# Designing a minibinder for a bacterial anti-sigma factor antagonist

The target is a bacterial anti-sigma factor antagonist.

Target sequence: MASNFTITFEKGIVKIDLPSRLDATNTEGLQNDLKQFIGKKVEKLVFIATNLEYISSAGLRVIIFAKQKIGVDAHIFLIGASDAILNVVKMSGLDNFMTIQDSF

Starting binder: SEIKEELAEEIREILRELKEEIEKKMRKNGGKLTKEDRRELRKLKKKNMDKFLDISEPLSEMGGEEEIDKAIDMMIKLRKQFP

Predicted starting complex, target first:
């Protein structure tokens, strides 16, 4: 299904509610859903990771895609990530362009 | 394509540079990183991430997702070895 992800866009804020897994099986779908925001003025790009239990390199690549195509001038957040997810995000270096918080 | 492979090789060189600097500093200090070494490596890691992001954008546009995923996996592996 083309809308397996809960994504909202209001007042310049894109919020993406991530599922339990973000890996090669669903990253293409997420990337395709995010393409609708290319060219829009996005002030904040918010990844809600409260349900996220696993992220692969393909999942991390889609976050990079979002940063580069949607979030060029946006403040990018990672919300509610577990210690396991934070470790992966930090080990990949993506924490360099994200604000890590418990809540938004 | 030849440009795609050139971009993929640039990413691999970025990771090789980081690995070599970590190993050099580890050899110097008997397997431990000093506070100054960690500060210098953080700067290098940020610089290399910036370069990686610059290269990954055109590489992605050329269908280089597999090469990008491999590079991300290597960045994680490298940091697990030398946290």
């Amino acid at each position: 299904m083309a809308s397996n992800f809960t994504i909202t866009f209001e007042k310049g804020i894109v919020k993406i509610d991530l599922p339990s897994r973000l890996d090669a099986t669903n990253t293409e779908g997420l990337q395709n859903d995010l393409k609708q925001f290319i060219g829009k003025k996005v002030e904040k790009l918010v990844f809600i990771a409260t349900n996220l239990e696993y992220i692969s390199s393909a999942g991390l690549r889609v976050i990079i895609f979002a940063k580069q195509k949607i979030g060029v001038d946006a403040h990018i957040f990672l919300i509610g990530a577990s210690d396991a997810i934070l470790n992966v995000v930090k080990m990949s270096g993506l924490d360099n362009f994200m604000t890590i918080q418990d809540s938004f | 394509s030849e440009i795609k492979e050139e971009l993929a090789e640039e990413i691999r060189e970025i990771l090789r540079e980081l690995k070599e600097e970590i190993e050099k500093k580890m050899r110097k200090n008997g397997g431990k990183l000093t506070k100054e070494d960690r500060r210098e490596l953080r700067k290098l890691k940020k610089k290399n991430m910036d370069k990686f992001l610059d290269i990954s954008e055109p590489l992605s546009e050329m269908g280089g997702e597999e090469e990008i995923d491999k590079a991300i996996d290597m960045m994680i592996k490298l940091r697990k070895q030398f946290p």

All structures and binding effects described here, however plausible, are computed rather than measured.

## K46M, M49I, S56P

Q: What do K46M, M49I and S56P do in the binder's second helix?

A: Predicted affinity falls sharply, and the candidate cannot be placed reliably on the target. Originally, K46 grazes target N96, M49 rests against target G93, and S56 hydrogen-bonds to target Q68. Proline lacks that hydroxyl and tends to disrupt helices, making it a plausible culprit.

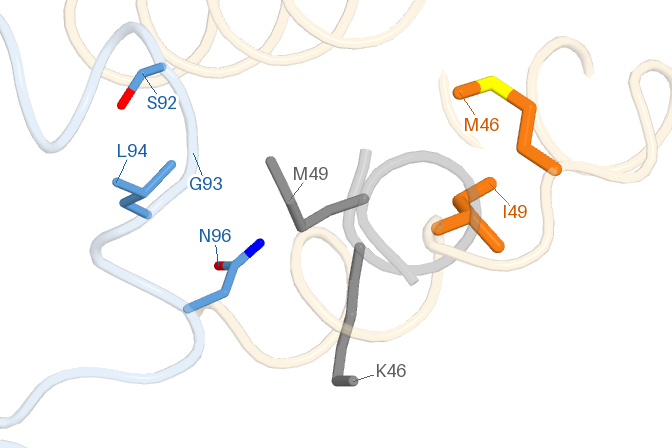
K46M and M49I, laid onto the earlier pose near target G93 and N96, with old side chains gray, new ones orange and target residues blue. Throughout, dashed lines are the polar contacts of just the one model drawn; the text follows the consensus of the predictions, so the two can differ.

## K46H, L53H, I72Y

Q: How does the starting binder respond to K46H, L53H and I72Y?

A: The combination is predicted to be strongly deleterious, again with no dependable binding mode. L53 in helix 2 normally covers target I64 and F97, while I72 in helix 3 meets target S57, L60 and R61. Bulkier, more polar rings may fit these largely hydrophobic sites poorly.

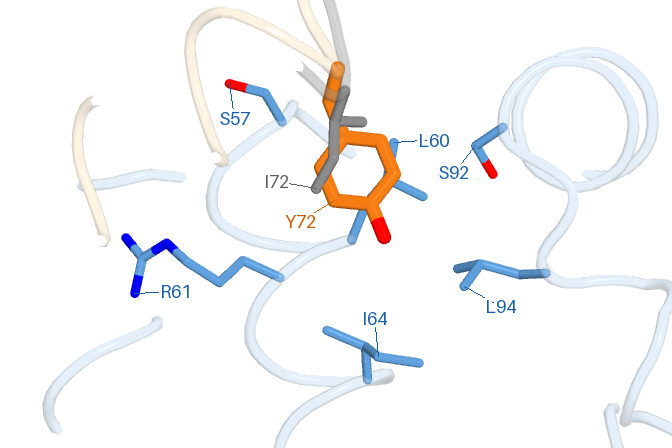
I72Y near target S57, L60, R61 and I64.

## K45T, E57I, D69Y

Q: What follows from K45T and E57I in helix 2, with D69Y in helix 3?

A: Predicted affinity is far lower, and the docking is uncertain. K45 only brushes the target, but E57 and D69 form salt bridges with target K69 and R61, respectively. Removing both acids may leave those positive charges poorly matched.

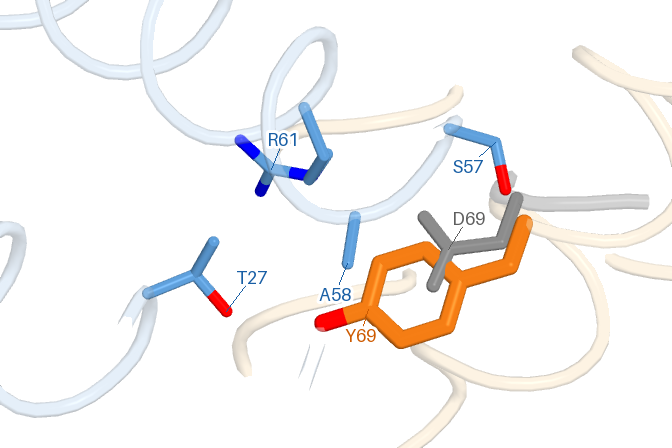
D69Y near target S57, A58 and R61.

## M49F, E61D, E65Y

Q: How do M49F and E61D in helix 2 fare alongside E65Y in helix 3?

A: They are predicted to boost binding greatly, and this candidate becomes the current lead. Where methionine reached only target G93, F49 also covers L94, N96 and F97. D61 preserves the salt bridge to target K69. Y65 still lies against target R61 and adds a hydrogen bond to Q31. Both rings probably help, though neither is tested alone.

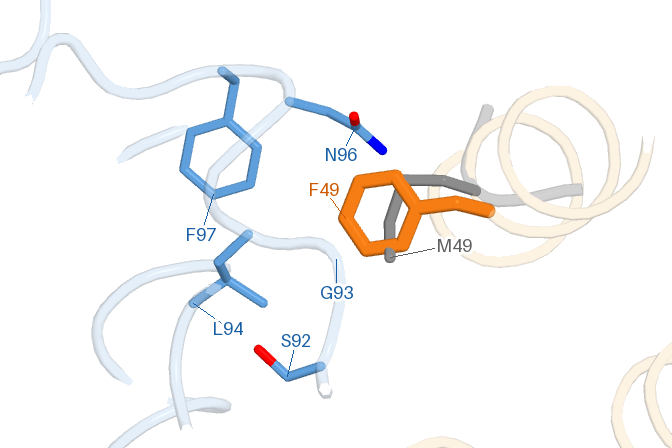
M49F beside target G93, L94, N96 and F97.

## N48Q, S60E, K80R

Q: What happens when the current lead takes N48Q, S60E and K80R?

A: The set is predicted to be neutral and is not kept. Position 48 makes no lasting contact either way. E60, in helix 2, newly touches target F65 and hydrogen-bonds to Q31. R80, in helix 3, stays against target M91 and adds a hydrogen bond to N87. However, the binder's S56 and Y65 lose their hydrogen bonds, perhaps cancelling the gains.

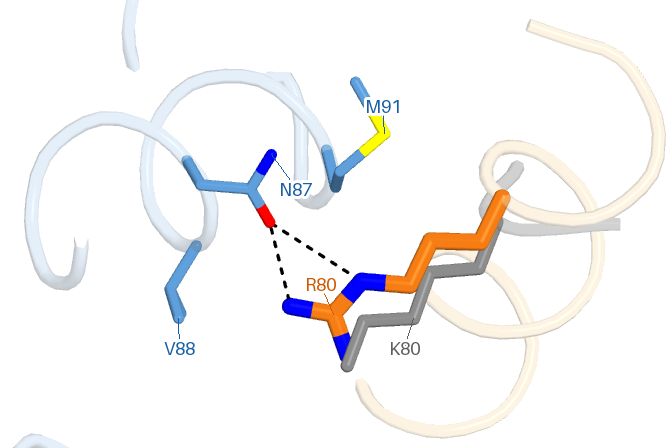
K80R near target N87, V88 and M91.

## F52W, D61W, Y65H

Q: What is the effect of F52W, D61W and Y65H?

A: This candidate is far inferior by the score. W52, in helix 2, meets target I64 as phenylalanine did, but the binder's L53 loses that contact. W61 touches target K69 without a salt bridge, and H65 hydrogen-bonds to target R61 instead of Q31. A new contact between binder M75 and target S92 apparently cannot compensate.

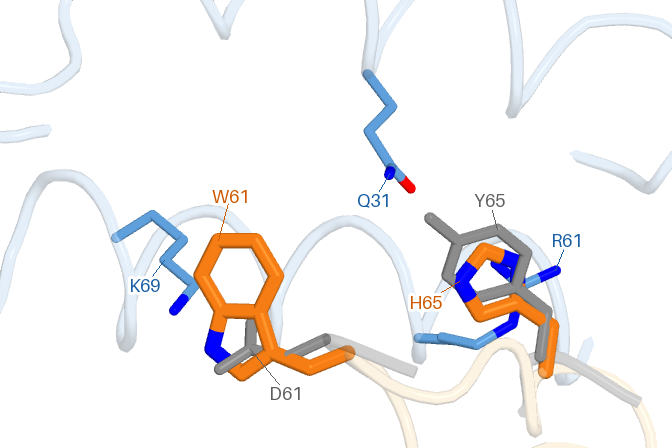
Y65H and D61W with target Q31, R61 and K69.

## K45H, D69N, D73E

Q: How do K45H in helix 2 and D69N and D73E in helix 3 compare with the current lead?

A: Predicted affinity rises, making this the current lead. H45 hydrogen-bonds to the backbone of target M91, where lysine had no stable contact. N69 trades a salt bridge with target R61 for a hydrogen bond. The longer E73 keeps its hydrogen bond to target S57 and also nestles against it. Binder F49 and I72 now reach target S92 and I64, respectively, suggesting a snugger fit.

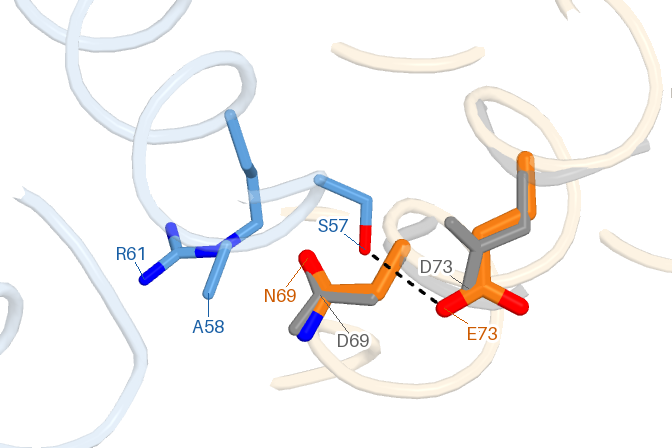
D69N and D73E beside target S57, A58 and R61.

## F49M, E57D, E73P

Q: What comes of F49M, E57D and E73P?

A: They are predicted to diminish binding substantially. M49 retains target G93 and L94 but gives up S92, N96 and F97. D57 keeps the salt bridge to target K69, while P73 loses the hydrogen bond to target S57. Binder F52, Y65 and N69 also shed contacts. Reduced coverage and a proline within helix 3 are both likely costs.

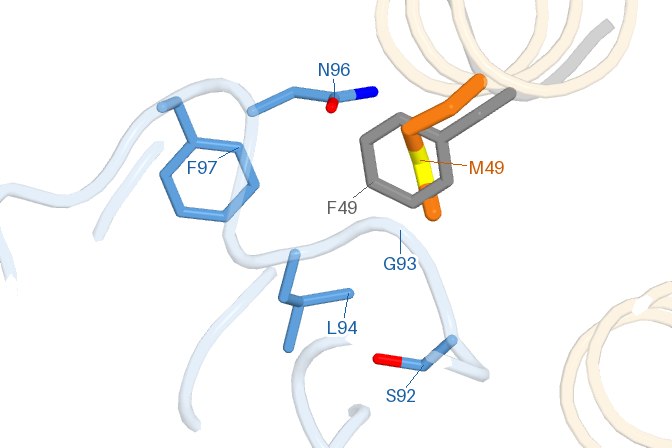
F49M near target G93, L94, N96 and F97.

## F49Y, L53K, E57W

Q: How does helix 2 respond to F49Y, L53K and E57W?

A: Predicted affinity drops steeply, and no trustworthy complex emerges. The mutations bring a hydroxyl and a charge to residues that covered target F97, and remove an acid paired with target K69. Burying lysine where leucine sat seems especially costly, so the result says little about tyrosine alone.

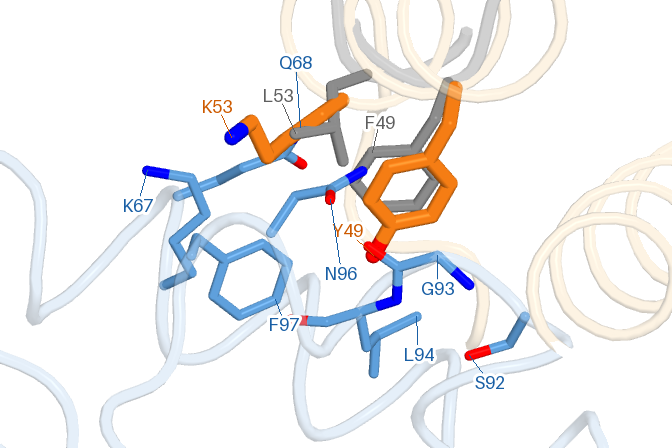
F49Y and L53K, laid onto the earlier pose near target Q68, L94 and F97.

## N69D, E73D, K80R

Q: What do N69D, E73D and K80R do in helix 3?

A: Predicted affinity is about unchanged, and the current lead stays. D69 restores the salt bridge to target R61, D73 still hydrogen-bonds to target S57, and R80 reaches target N87. Binder I72 loses target I64. Since reversing two earlier mutations costs little, H45 may explain the earlier gain, although R80 could be masking a loss.

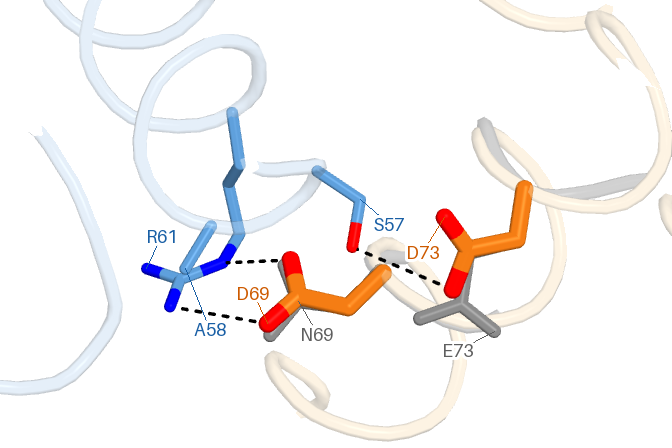
N69D and E73D beside target S57, A58 and R61.

## L53A, E57R, K80N

Q: Where do L53A, E57R and K80N leave the design?

A: Predicted affinity is lower. A53 keeps its backbone hydrogen bond to target Q68 but is too short to reach I64 and F97. R57 hydrogen-bonds to the Q68 backbone but cannot form a salt bridge with target K69. N80 still touches target M91, so the helix 2 losses are the likelier cause.

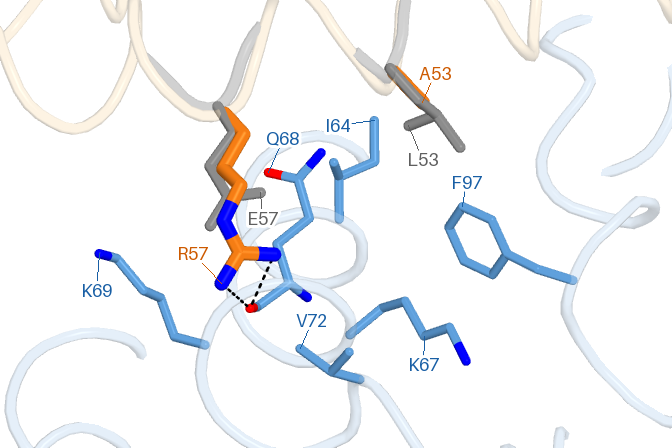
L53A and E57R near target I64, Q68, K69 and F97.

## K46N, S56L, E57Y

Q: What is the result of K46N, S56L and E57Y in helix 2?

A: The trio is predicted to be highly deleterious. N46 only skims target N96, and L56 forfeits the hydrogen bond to target Q68. Y57 lies against target I64 and Q68 but abandons the K69 salt bridge. Despite new hydrogen bonds, binder F49, F52 and L53 each lose a contact, suggesting that the larger side chains unsettle the helix's fit.

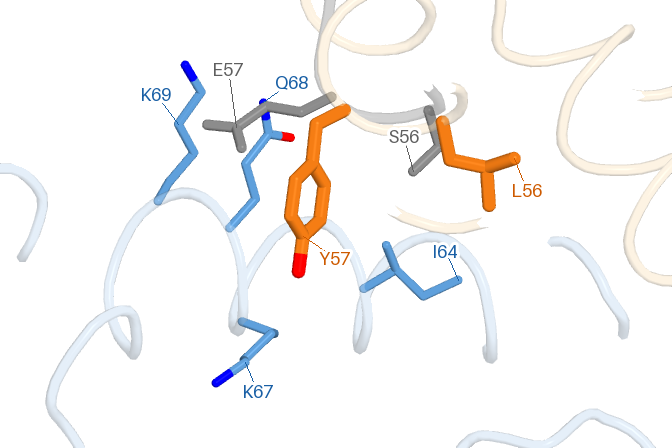
E57Y and S56L near target I64, Q68 and K69.

## A8V, Y65R, K80R

Q: How does A8V, in helix 1, fare with Y65R and K80R?

A: The candidate is inferior by the score. Position 8 stays off the interface, and R80 again reaches target N87. R65 exchanges the hydrogen bond to target Q31 for a salt bridge with E28, but sits near the target's positive K35 and R61. Repulsion may outweigh the new pairing.

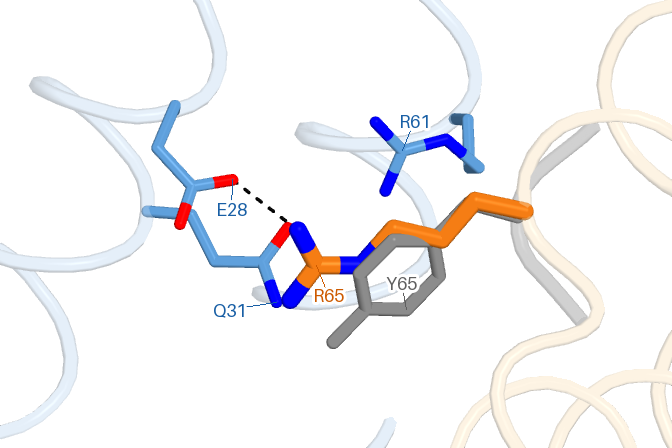
Y65R among target E28, Q31 and R61.

## K46R, F49R, R79P

Q: What happens with K46R and F49R in helix 2 and R79P in helix 3?

A: Predicted affinity falls a long way, and the binder shifts position. None of the new residues holds a stable contact, and binder I76 and K80 come away from target M91. Arginine is probably a poor substitute on the hydrophobic patch that F49 covered, and proline may distort helix 3.

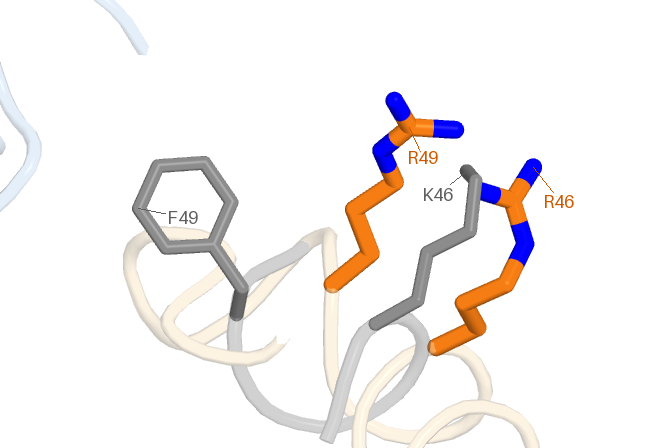
F49R and K46R, with the old binder laid onto the new pose and no target residue close enough to draw.

## E57D, Y65D, E73Q

Q: What effect do E57D, Y65D and E73Q have?

A: They are predicted to diminish binding. D57 and Q73 preserve their predecessors' contacts. D65 gains a salt bridge with target R61 but loses the ring's packing and the hydrogen bond to Q31. This hints that tyrosine offers more here than a complementary charge.

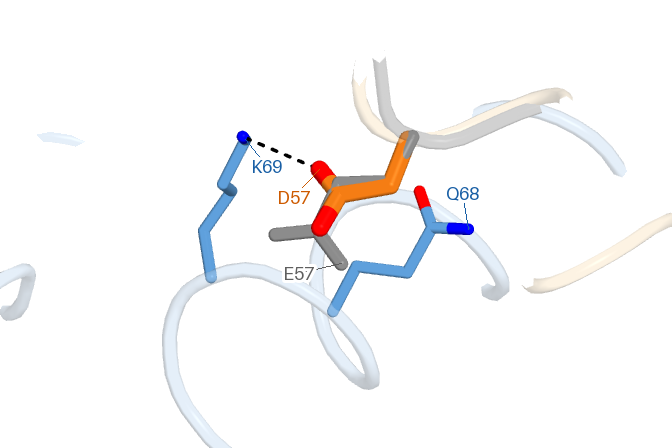
E57D beside target Q68 and K69.

## Y65D, I68W, N69S

Q: How does helix 3 respond to Y65D, I68W and N69S?

A: Predicted affinity is much lower. D65 again pairs with target R61 and loses Q31. W68 extends beyond R61 to target L60 and I64, while S69 loses the hydrogen bond to R61. Binder I72 parts from L60 and R61, and F52 from I64, so tryptophan may be displacing well-placed neighbours.

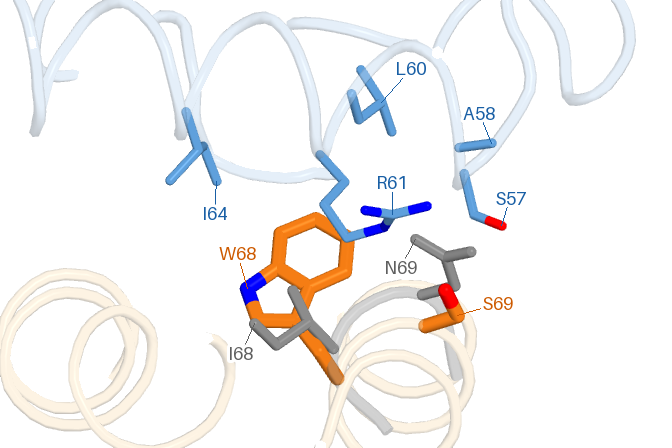
I68W and N69S near target S57, L60, R61 and I64.

## D61Q, Y65E, M75Y

Q: What do D61Q, Y65E and M75Y bring?

A: They are predicted to be deleterious. Q61 loses the salt bridge to target K69, and E65 the hydrogen bond to target Q31. Y75, in helix 3, remains marginal to target M91 and S92, like methionine. Binder F49 and F52 also lose packing, which the local changes do not readily explain.

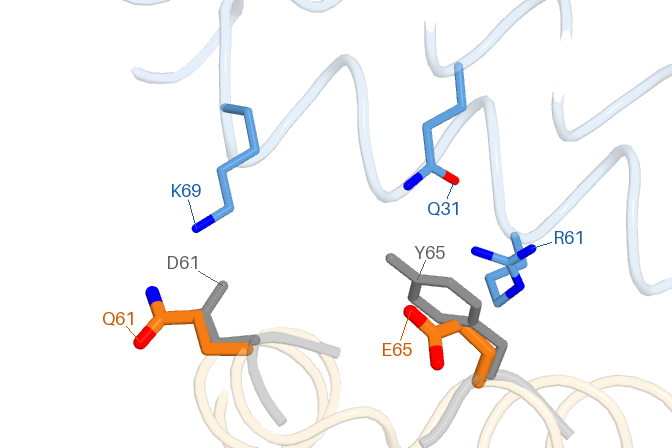
Y65E and D61Q with target Q31, R61 and K69.

## The final design

The best design carries M49F, E61D and E65Y, followed by K45H, D69N and D73E. Its predicted affinity is far higher than the starting binder's, and its interface is modelled with confidence.

Final binder: SEIKEELAEEIREILRELKEEIEKKMRKNGGKLTKEDRRELRKLHKKNFDKFLDISEPLSDMGGYEEINKAIEMMIKLRKQFP

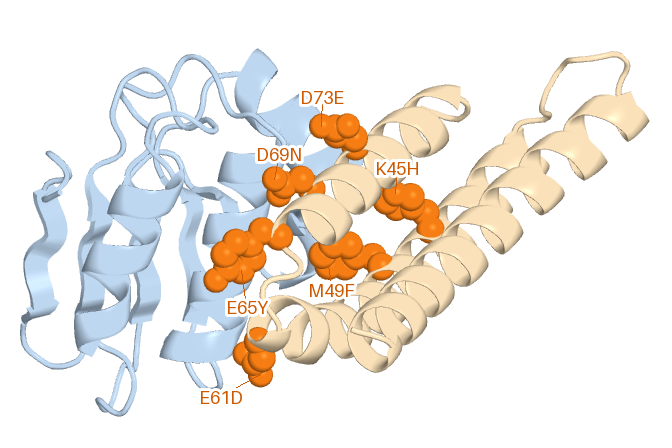
The final complex, with the target pale blue, the binder pale orange and side chains that differ from the start as orange spheres.

## What this target wants from a binder

The predictions favor a hydrophobic centre shared by helices 2 and 3, though mutations always came in groups, so individual preferences are inferred. Binder F49 covers the target from S92 to F97, F52 and L53 meet I64, I72 sits against L60 and I64, and I76 meets M91 and S92. Phenylalanine appears to suit position 49, and medium-sized aliphatic side chains positions 53, 68 and 72.

Around this centre, the predictions favor acids at binder positions 57 and 61 for target K69, serine at 56 for Q68, tyrosine at 65 for Q31 and R61, and histidine at 45 for the M91 backbone. Position 69 appears to accept asparagine or aspartate facing target R61, and position 73 either acid facing target S57.

They disfavor prolines in the interface helices, positive charges at binder positions 49, 53, 57 and 65, and bulky replacements that add contacts at their neighbours' expense.